Target, an FHA domain-containing protein from Inquilinus sp.: MGDRVQSIVIGRDERCDLIISSYFASRRHAVVEKRRDRFILTDESSNGTFVVPRQSAEIYLKRESLPLIGRGTISLGAAPGGDDAHTIDYAIGPPD

Starting binder, a 112-residue nanobody (VHH): EVQLVESGGGLVQAGGSLRLSCVASGIDIRYHLMAWYRQPPGNERDWVATIYLDFTFYADSVKGRFTVSRDNAKNTLYLQMNSLEPEDTATYYCWDRKYNIWGQGTLVTVSS

Backbone model:
């Protein structure tokens, strides 16, 4: 338990596991937790989190949770688009 | 005793590919959160990709071009870099979260 990562903290703060230096991101913006056989993304931010699963509509999270399945993008505090330093691509499972 | 050693860097033309390796010794990396970072010349170290169990995360700047993976039998972390651009020129480092240790880095130079 203490030897394994059970959660991934995403944000601007240097103590996060994924540090995203973007004006739109909160210091502690979102957390991805492993719960049994799934990974759950939870928004903890001021501006919310935008999730675009592959070939799906955009989902906006504000203090809400979403299971991450397959592939997609997570955008911190603003929607994805153009030249976005606040956007993260995620993938679950073996490479391609 | 605990070490991460990167290799596979070099000079490559734009559009080319390289595969970086990070061999871990003294630790078993199977269940560790590990990441690749890069430091362009004269700039700060930037996040590139993270792997944890079956999860991978990528910076937007490398999406669709880079793939992070792990071979548990070889205790090795990989970064497959395709469609390389001059902006990818940097020293690439692997990082283990649990021990907060870095490798020594491997230089990648992408020419036009």
């Amino acid at each position: 338990m203490g030897d394994r990562v059970q959660s991934i903290v995403i944000g601007r703060d240097e103590r996060c596991d994924l540090i995203i230096s973007s004006y739109f991101a909160s210091r502690r913006h979102a957390v991805v937790e492993k719960r049994r056989d799934r990974f759950i993304l939870t928004d903890e931010s001021s501006n919310g989190t935008f999730v675009v699963p592959r070939q799906s509509a955009e989902i906006y999270l504000k203090r809400e949770s979403l299971p991450l399945i397959g592939r997609g993008t997570i955008s911190l505090g603003a929607a994805p688009g153009g030249d976005d330093a606040h956007t993260i691509d995620y993938a679950i499972g073996p490479p391609d | 005793e605990v070490q991460l050693v990167e290799s596979g860097g070099g000079l490559v033309q734009a559009g080319g590919s390289l595969r970086l390796s990070c061999v871990a010794s003294g630790i078993d990396i199977r269940y560790h959160l590990m990441a690749w970072y890069r430091q362009p010349p004269g700039n700060e170290r930037d996040w590139v990709a993270t792997i944890y169990l079956d999860f991978t995360f990528y910076a937007d700047s490398v999406k669709g071009r880079f793939t992070v993976s792990r071979d548990n039998a070889k205790n090795t972390l990989y970064l497959q870099m395709n469609s390389l651009e001059p902006e990818d020129t940097a020293t690439y480092y692997c990082w283990d979260r649990k021990y907060n240790i870095w490798g020594q880095g491997t230089l990648v130079t992408v020419s036009s």

The site spans target strands bearing I8, L18, I20, V32, F39 and I88 to I92, along with loop residues such as D17, H86 and G93 to D96. Numbering runs sequentially along each chain, with no antibody scheme. Every structure and binding outcome here comes from computation rather than experiment. Each candidate makes one change to the template, the best design so far, beginning with a nanobody that has no reliably modelled pose.

The first candidate is R97S in CDR3, where the arginine has no assignable contacts. After R97S, the binder is predicted to bind more loosely. The pose remains uncertain, so contacts cannot explain the result, and R97 stays.

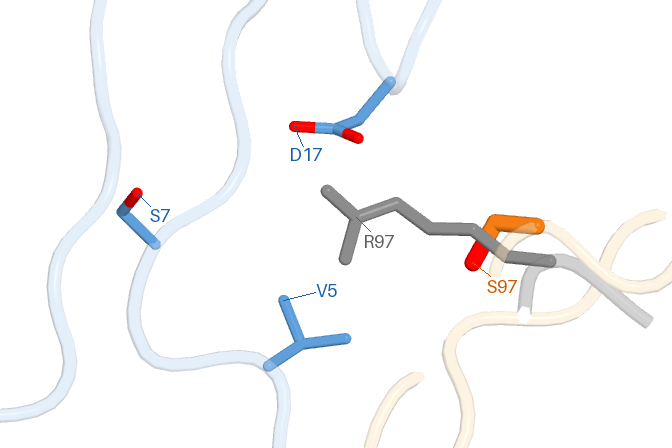
R97S near target V5, S7 and D17, with the old side chain gray, the new one orange and target residues blue. Only one of the repeated predictions is pictured each time, with dashes for its possible hydrogen bonds; the discussion ignores those that don't recur across predictions.

A59Y replaces a CDR2 alanine, also without known partners. The model output for A59Y is improved binding to the target. A pose now emerges in which the tyrosine lies against target I20 and H86 and hydrogen-bonds to H86. Its ring probably reaches surface that a methyl group cannot. This candidate becomes the template.

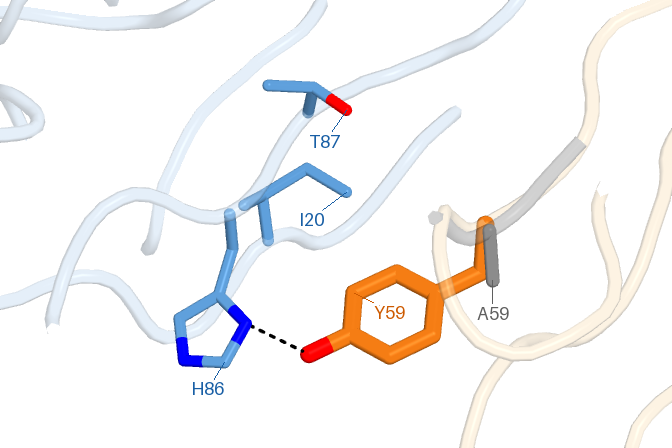
A59Y with target I20, H86 and T87.

D54N alters a CDR2 aspartate whose backbone hydrogen-bonds to that of target G93. The predicted affinity for D54N is improved. Asparagine keeps that bond, adds one from its side chain to the G93 backbone, and nestles along G93, P94 and P95. An amide can donate a hydrogen bond where a carboxylate cannot, which may explain the gain. N54 is carried forward.

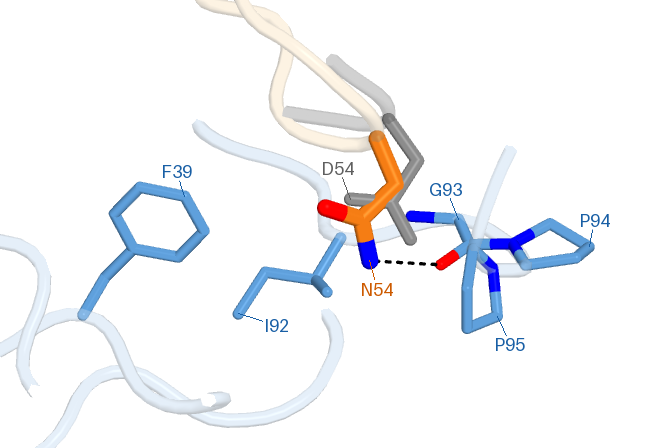
D54N with target F39 and I92 to P95.

F55V shrinks a CDR2 side chain that touches target F39 and I92. Relative to the template, F55V is predicted to bind far better. Valine keeps both partners, while binder Y52 now meets target I8, L53 meets F39 and F57 meets V32. Binder Y37 loses a hydrogen bond to the target D17 backbone, and Y52 leaves K34. The smaller residue seems to let CDR2 settle into the hydrophobic surface. V55 joins the template.

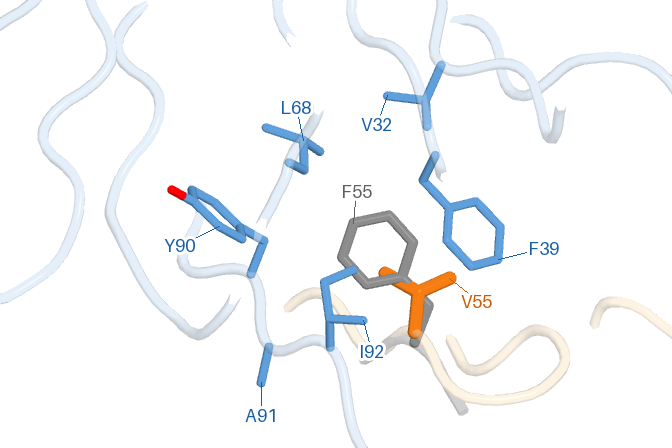
F55V with target V32, F39, L68 and Y90 to I92.

Y58H exchanges a CDR2 tyrosine that rests against target D89 and pairs with it backbone to backbone. Introducing Y58H is expected to leave binding about intact. The backbone bond survives without the side-chain contact, and binder Y37 regains its bond to target D17. The template keeps Y58.

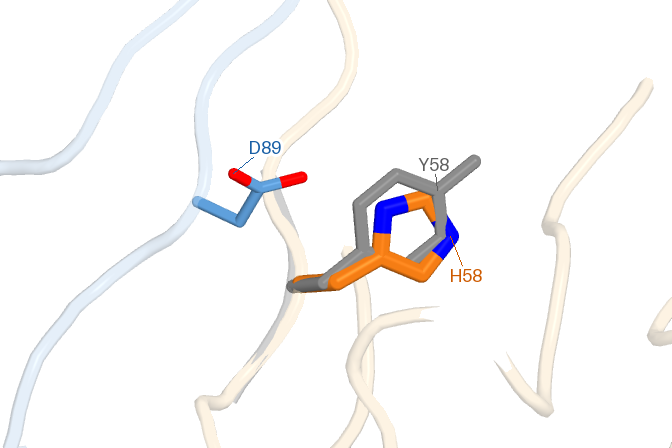
Y58H beside target D89.

Y58S removes the ring beside target D89 altogether. After Y58S, the binder is predicted to bind much as before. The backbone bond again holds. Binder H32 and K98 pick up target G2 and D3, while L53 loses F39. The ring appears dispensable, but with no clear gain the template stands.

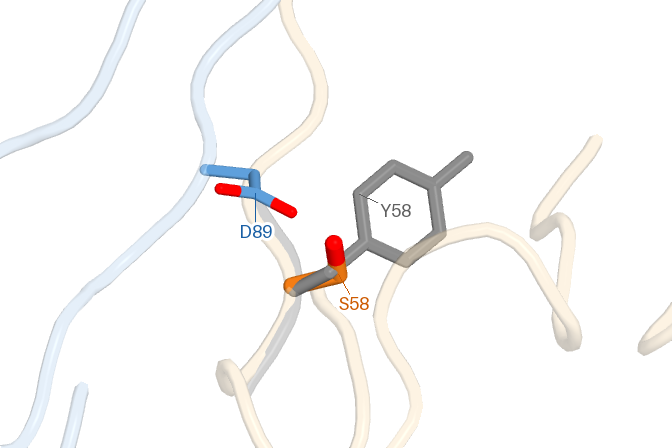
Y58S beside target D89.

F57N replaces a CDR2 phenylalanine set among target L18, V32, I88 and Y90. The model output for F57N is severely impaired binding. The candidate can no longer be placed reliably on the target. A small polar amide presumably cannot fill this hydrophobic pocket, and F57 stays.

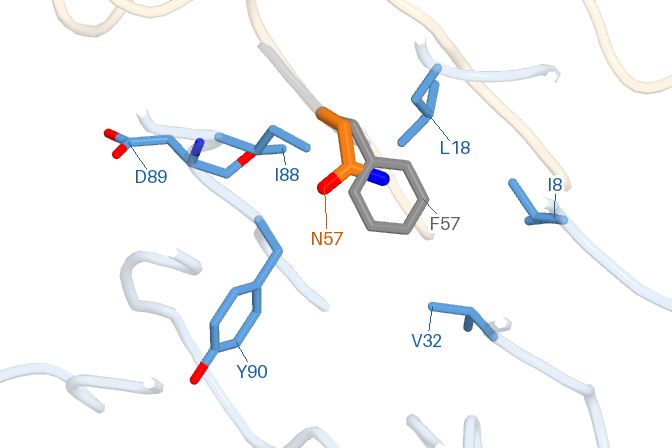
F57N laid onto the earlier design's pose, with target I8, L18, V32 and I88 to Y90.

Y58V puts a branched aliphatic residue in place of the tyrosine against target D89. The predicted affinity for Y58V is essentially unaltered. The backbone bond persists, while binder D60 loses target H86 and shifts its bond from the T87 backbone to the side chain. Position 58 seems to contribute mainly through its main chain. The template is unchanged.

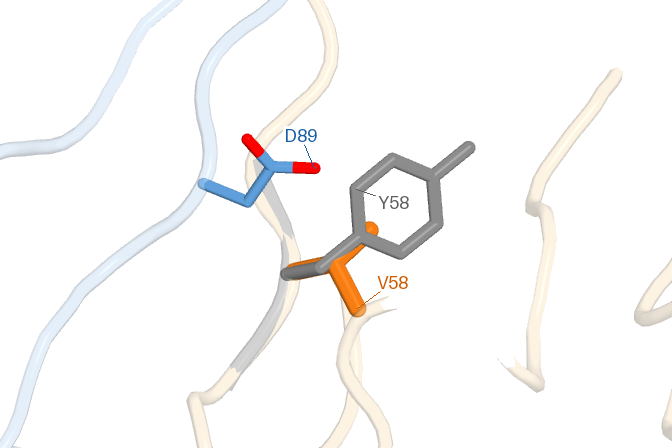
Y58V beside target D89.

Y59A reverts the tyrosine that contacts target I20 and hydrogen-bonds to H86. Relative to the template, Y59A is expected to bind worse. Alanine only grazes target T87. Binder D60 loses H86 and R97 loses its bond to the target S7 backbone, though K98 gains a salt bridge with target D3. The result supports a real role for the tyrosine, which is retained.

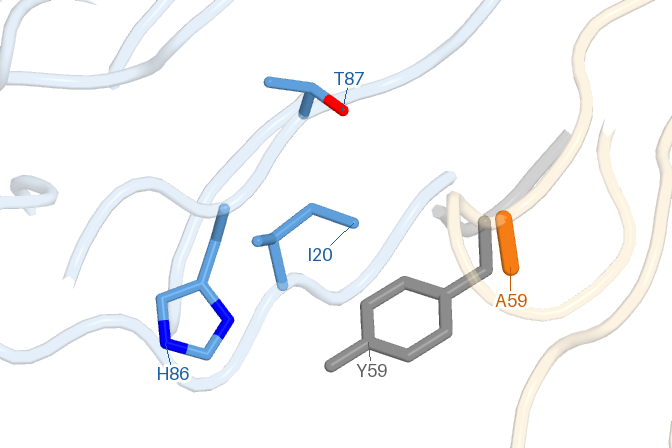
Y59A with target I20, H86 and T87.

Y52I changes a CDR2 tyrosine that touches target V5, I8 and F39 and hydrogen-bonds to the V5 backbone. Introducing Y52I is predicted to lower binding. Isoleucine reaches only V5, and binder L53 and F57 lose target F39 and V32, respectively. Hydrophobicity without the ring's reach appears insufficient, so Y52 stays.

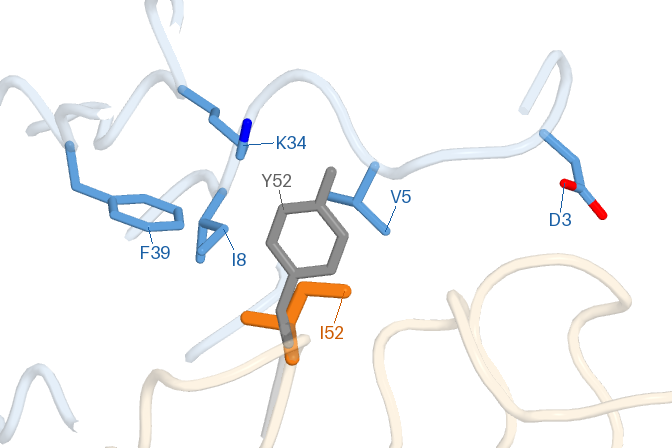
Y52I with target D3, V5, I8, K34 and F39.

Y52V tries a still shorter residue in place of the tyrosine spanning target V5, I8 and F39. After Y52V, the binder is expected to bind more loosely. Again only the V5 contact remains, and binder L53 slips off F39. Valine probably falls short as isoleucine does, and is not kept.

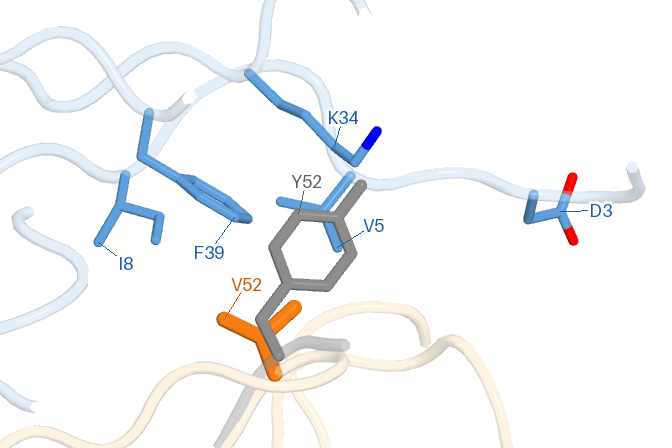
Y52V with target D3, V5, I8, K34 and F39.

T50I replaces a CDR2 threonine that lies against target L18. The model output for T50I is improved binding. Isoleucine keeps that contact, and framework residue W47 shifts from target I20 to I19, hydrogen-bonding to its backbone. A fully nonpolar side chain plausibly suits leucine better than one bearing a hydroxyl, and the W47 shift may help too. I50 enters the template.

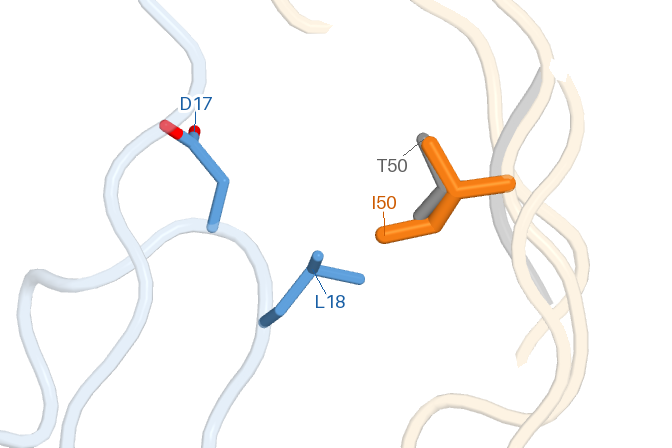
T50I with target D17 and L18.

L33S changes the CDR1 leucine that touches target I8. The predicted affinity for L33S is heavily compromised. Serine gives up I8 and makes a backbone hydrogen bond with target D3. Binder R70 loses its salt bridge to target D96, and R97 fits less closely against D17. The new polar contact seems a poor substitute for covering I8, and L33 stays.

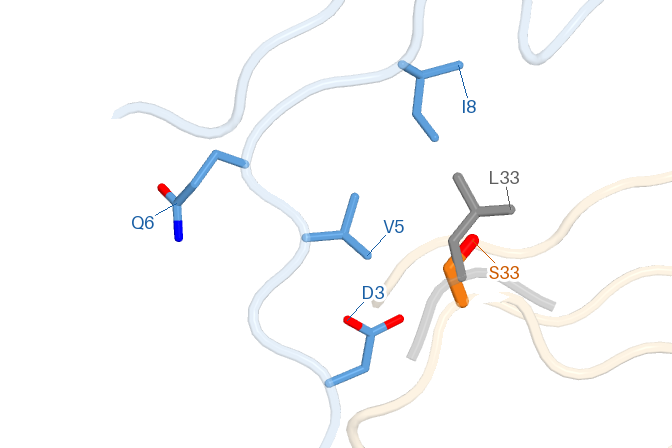
L33S with target D3, V5, Q6 and I8.

R97E reverses the charge of the CDR3 arginine, which in this template sits against target D17, forms a salt bridge with it and hydrogen-bonds to the S7 backbone. Relative to the template, R97E is predicted to bind far worse. Those interactions vanish, and glutamate brings a like charge close to D17. Losing the arginine may also explain the earlier serine result, with repulsion an added cost here. R97 is retained.

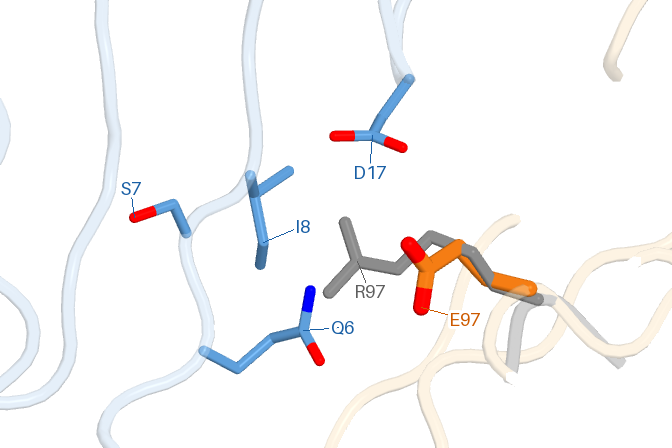
R97E with target Q6, S7, I8 and D17.

F57M offers a flexible nonpolar chain in place of the ring among target L18, V32, I88 and Y90. Introducing F57M is expected to lower binding sharply. Methionine touches the same residues, and binder K63 even gains a salt bridge with target D89, so the contacts do not explain the drop. Taken with F57N, it suggests that the pocket needs a rigid, bulky ring. F57 stays.

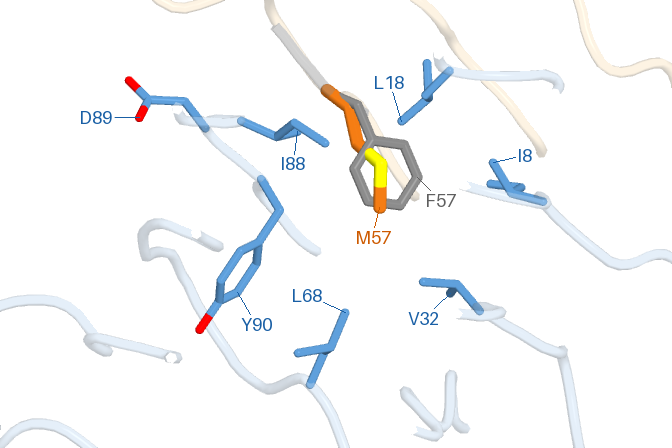
F57M with target I8, L18, V32, L68 and I88 to Y90.

Y52R replaces the tyrosine, which in the current template contacts target I8 and F39. After Y52R, the binder is predicted to bind far more loosely. Arginine turns to target Q6 and the S7 backbone, and binder D60 loses H86. Like isoleucine and valine, it abandons I8 and F39, and its charge may be a further liability beside them. The template keeps Y52.

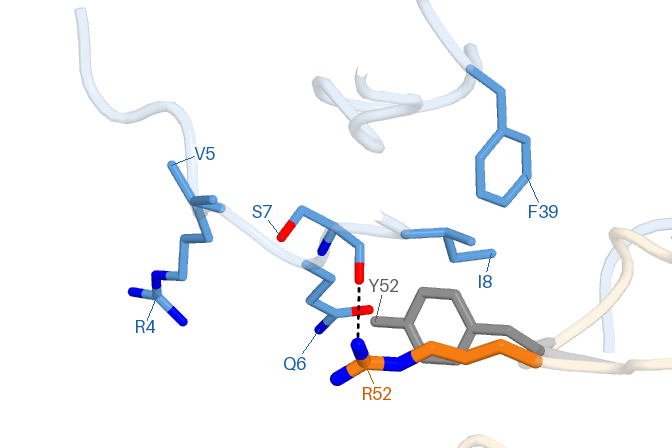
Y52R with target R4 to I8 and F39.

N54P removes the asparagine that hydrogen-bonds to target G93 and lies along G93 to P95. The model output for N54P is greatly impaired binding. Proline touches target F39 and G93 and retains the backbone pairing, but loses the side-chain bond, P94 and P95. Binder L53 and F57 also shed contacts, perhaps because proline constrains the loop. The change is dropped.

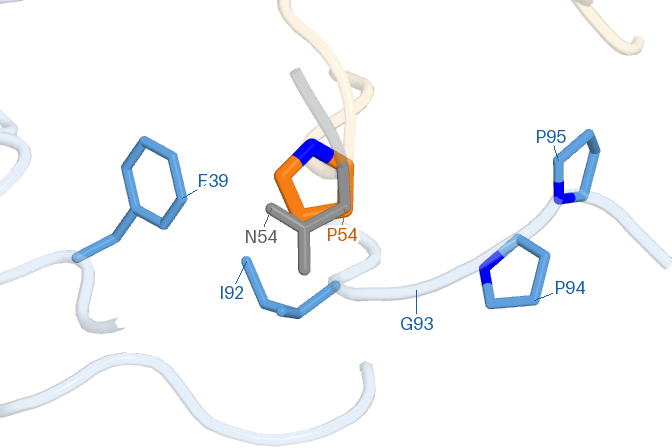
N54P with target F39 and I92 to P95.

N54V puts a branched nonpolar residue in place of that same asparagine along target G93 to P95. The predicted affinity for N54V is strongly compromised. Only the backbone pairing with G93 remains, and binder R70 loses its salt bridge to target D96. Aspartate, proline and valine all lack the side-chain donor, which likely accounts for much of asparagine's advantage. N54 stays.

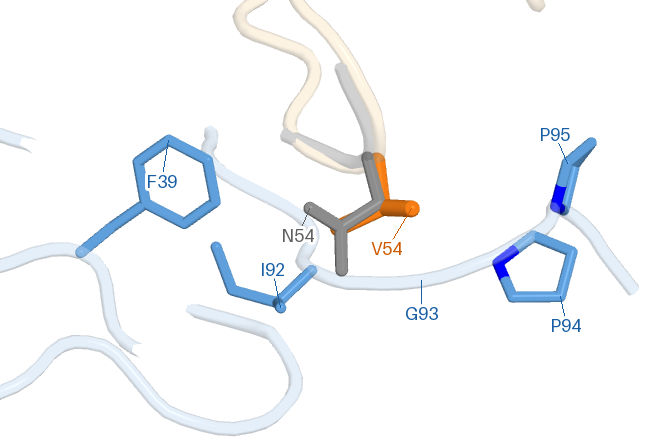
N54V with target F39 and I92 to P95.

The best design overall is T50I+D54N+F55V+A59Y. It has a confidently modelled interface and is predicted to bind far better than the start.

Final sequence: EVQLVESGGGLVQAGGSLRLSCVASGIDIRYHLMAWYRQPPGNERDWVAIIYLNVTFYYDSVKGRFTVSRDNAKNTLYLQMNSLEPEDTATYYCWDRKYNIWGQGTLVTVSS

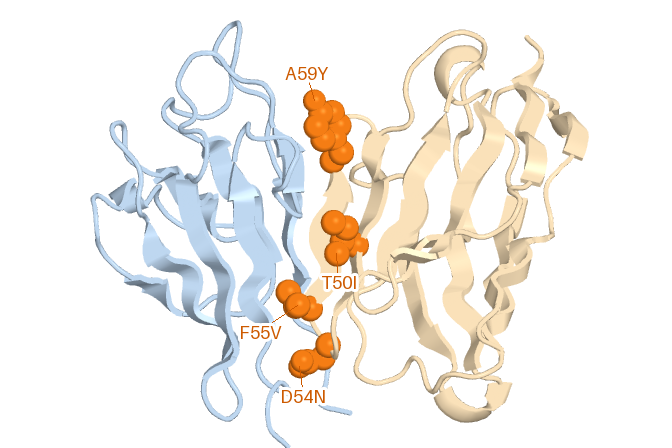
The final complex, with the target pale blue, the binder pale orange and side chains that differ from the start as orange spheres.

For this target, the predictions favor a CDR2 that pairs with the strand and flanking loops from T87 to G93, through the backbones of binder N54, T56, Y58 and D60. Position 58 tolerates varied side chains. Around that pairing, the modelled binder does best with phenylalanine at 57 in the target's L18, V32, I88 and Y90 pocket, tyrosine at 52 across target I8 and F39, and tyrosine at 59 against target I20 and H86. Aliphatic residues complete the fit: leucine at 33 for target I8, isoleucine at 50 for L18, and a compact valine at 55 for F39 and I92.

The favored polar side chains are asparagine at 54, bonding to the target G93 backbone, and arginine at 97, opposite target D17. The predictions argue against giving up the rings at 52, 57 or 59, a bulky phenylalanine at 55, serine at 33, losing the amide at 54, and removing or reversing the positive charge at 97.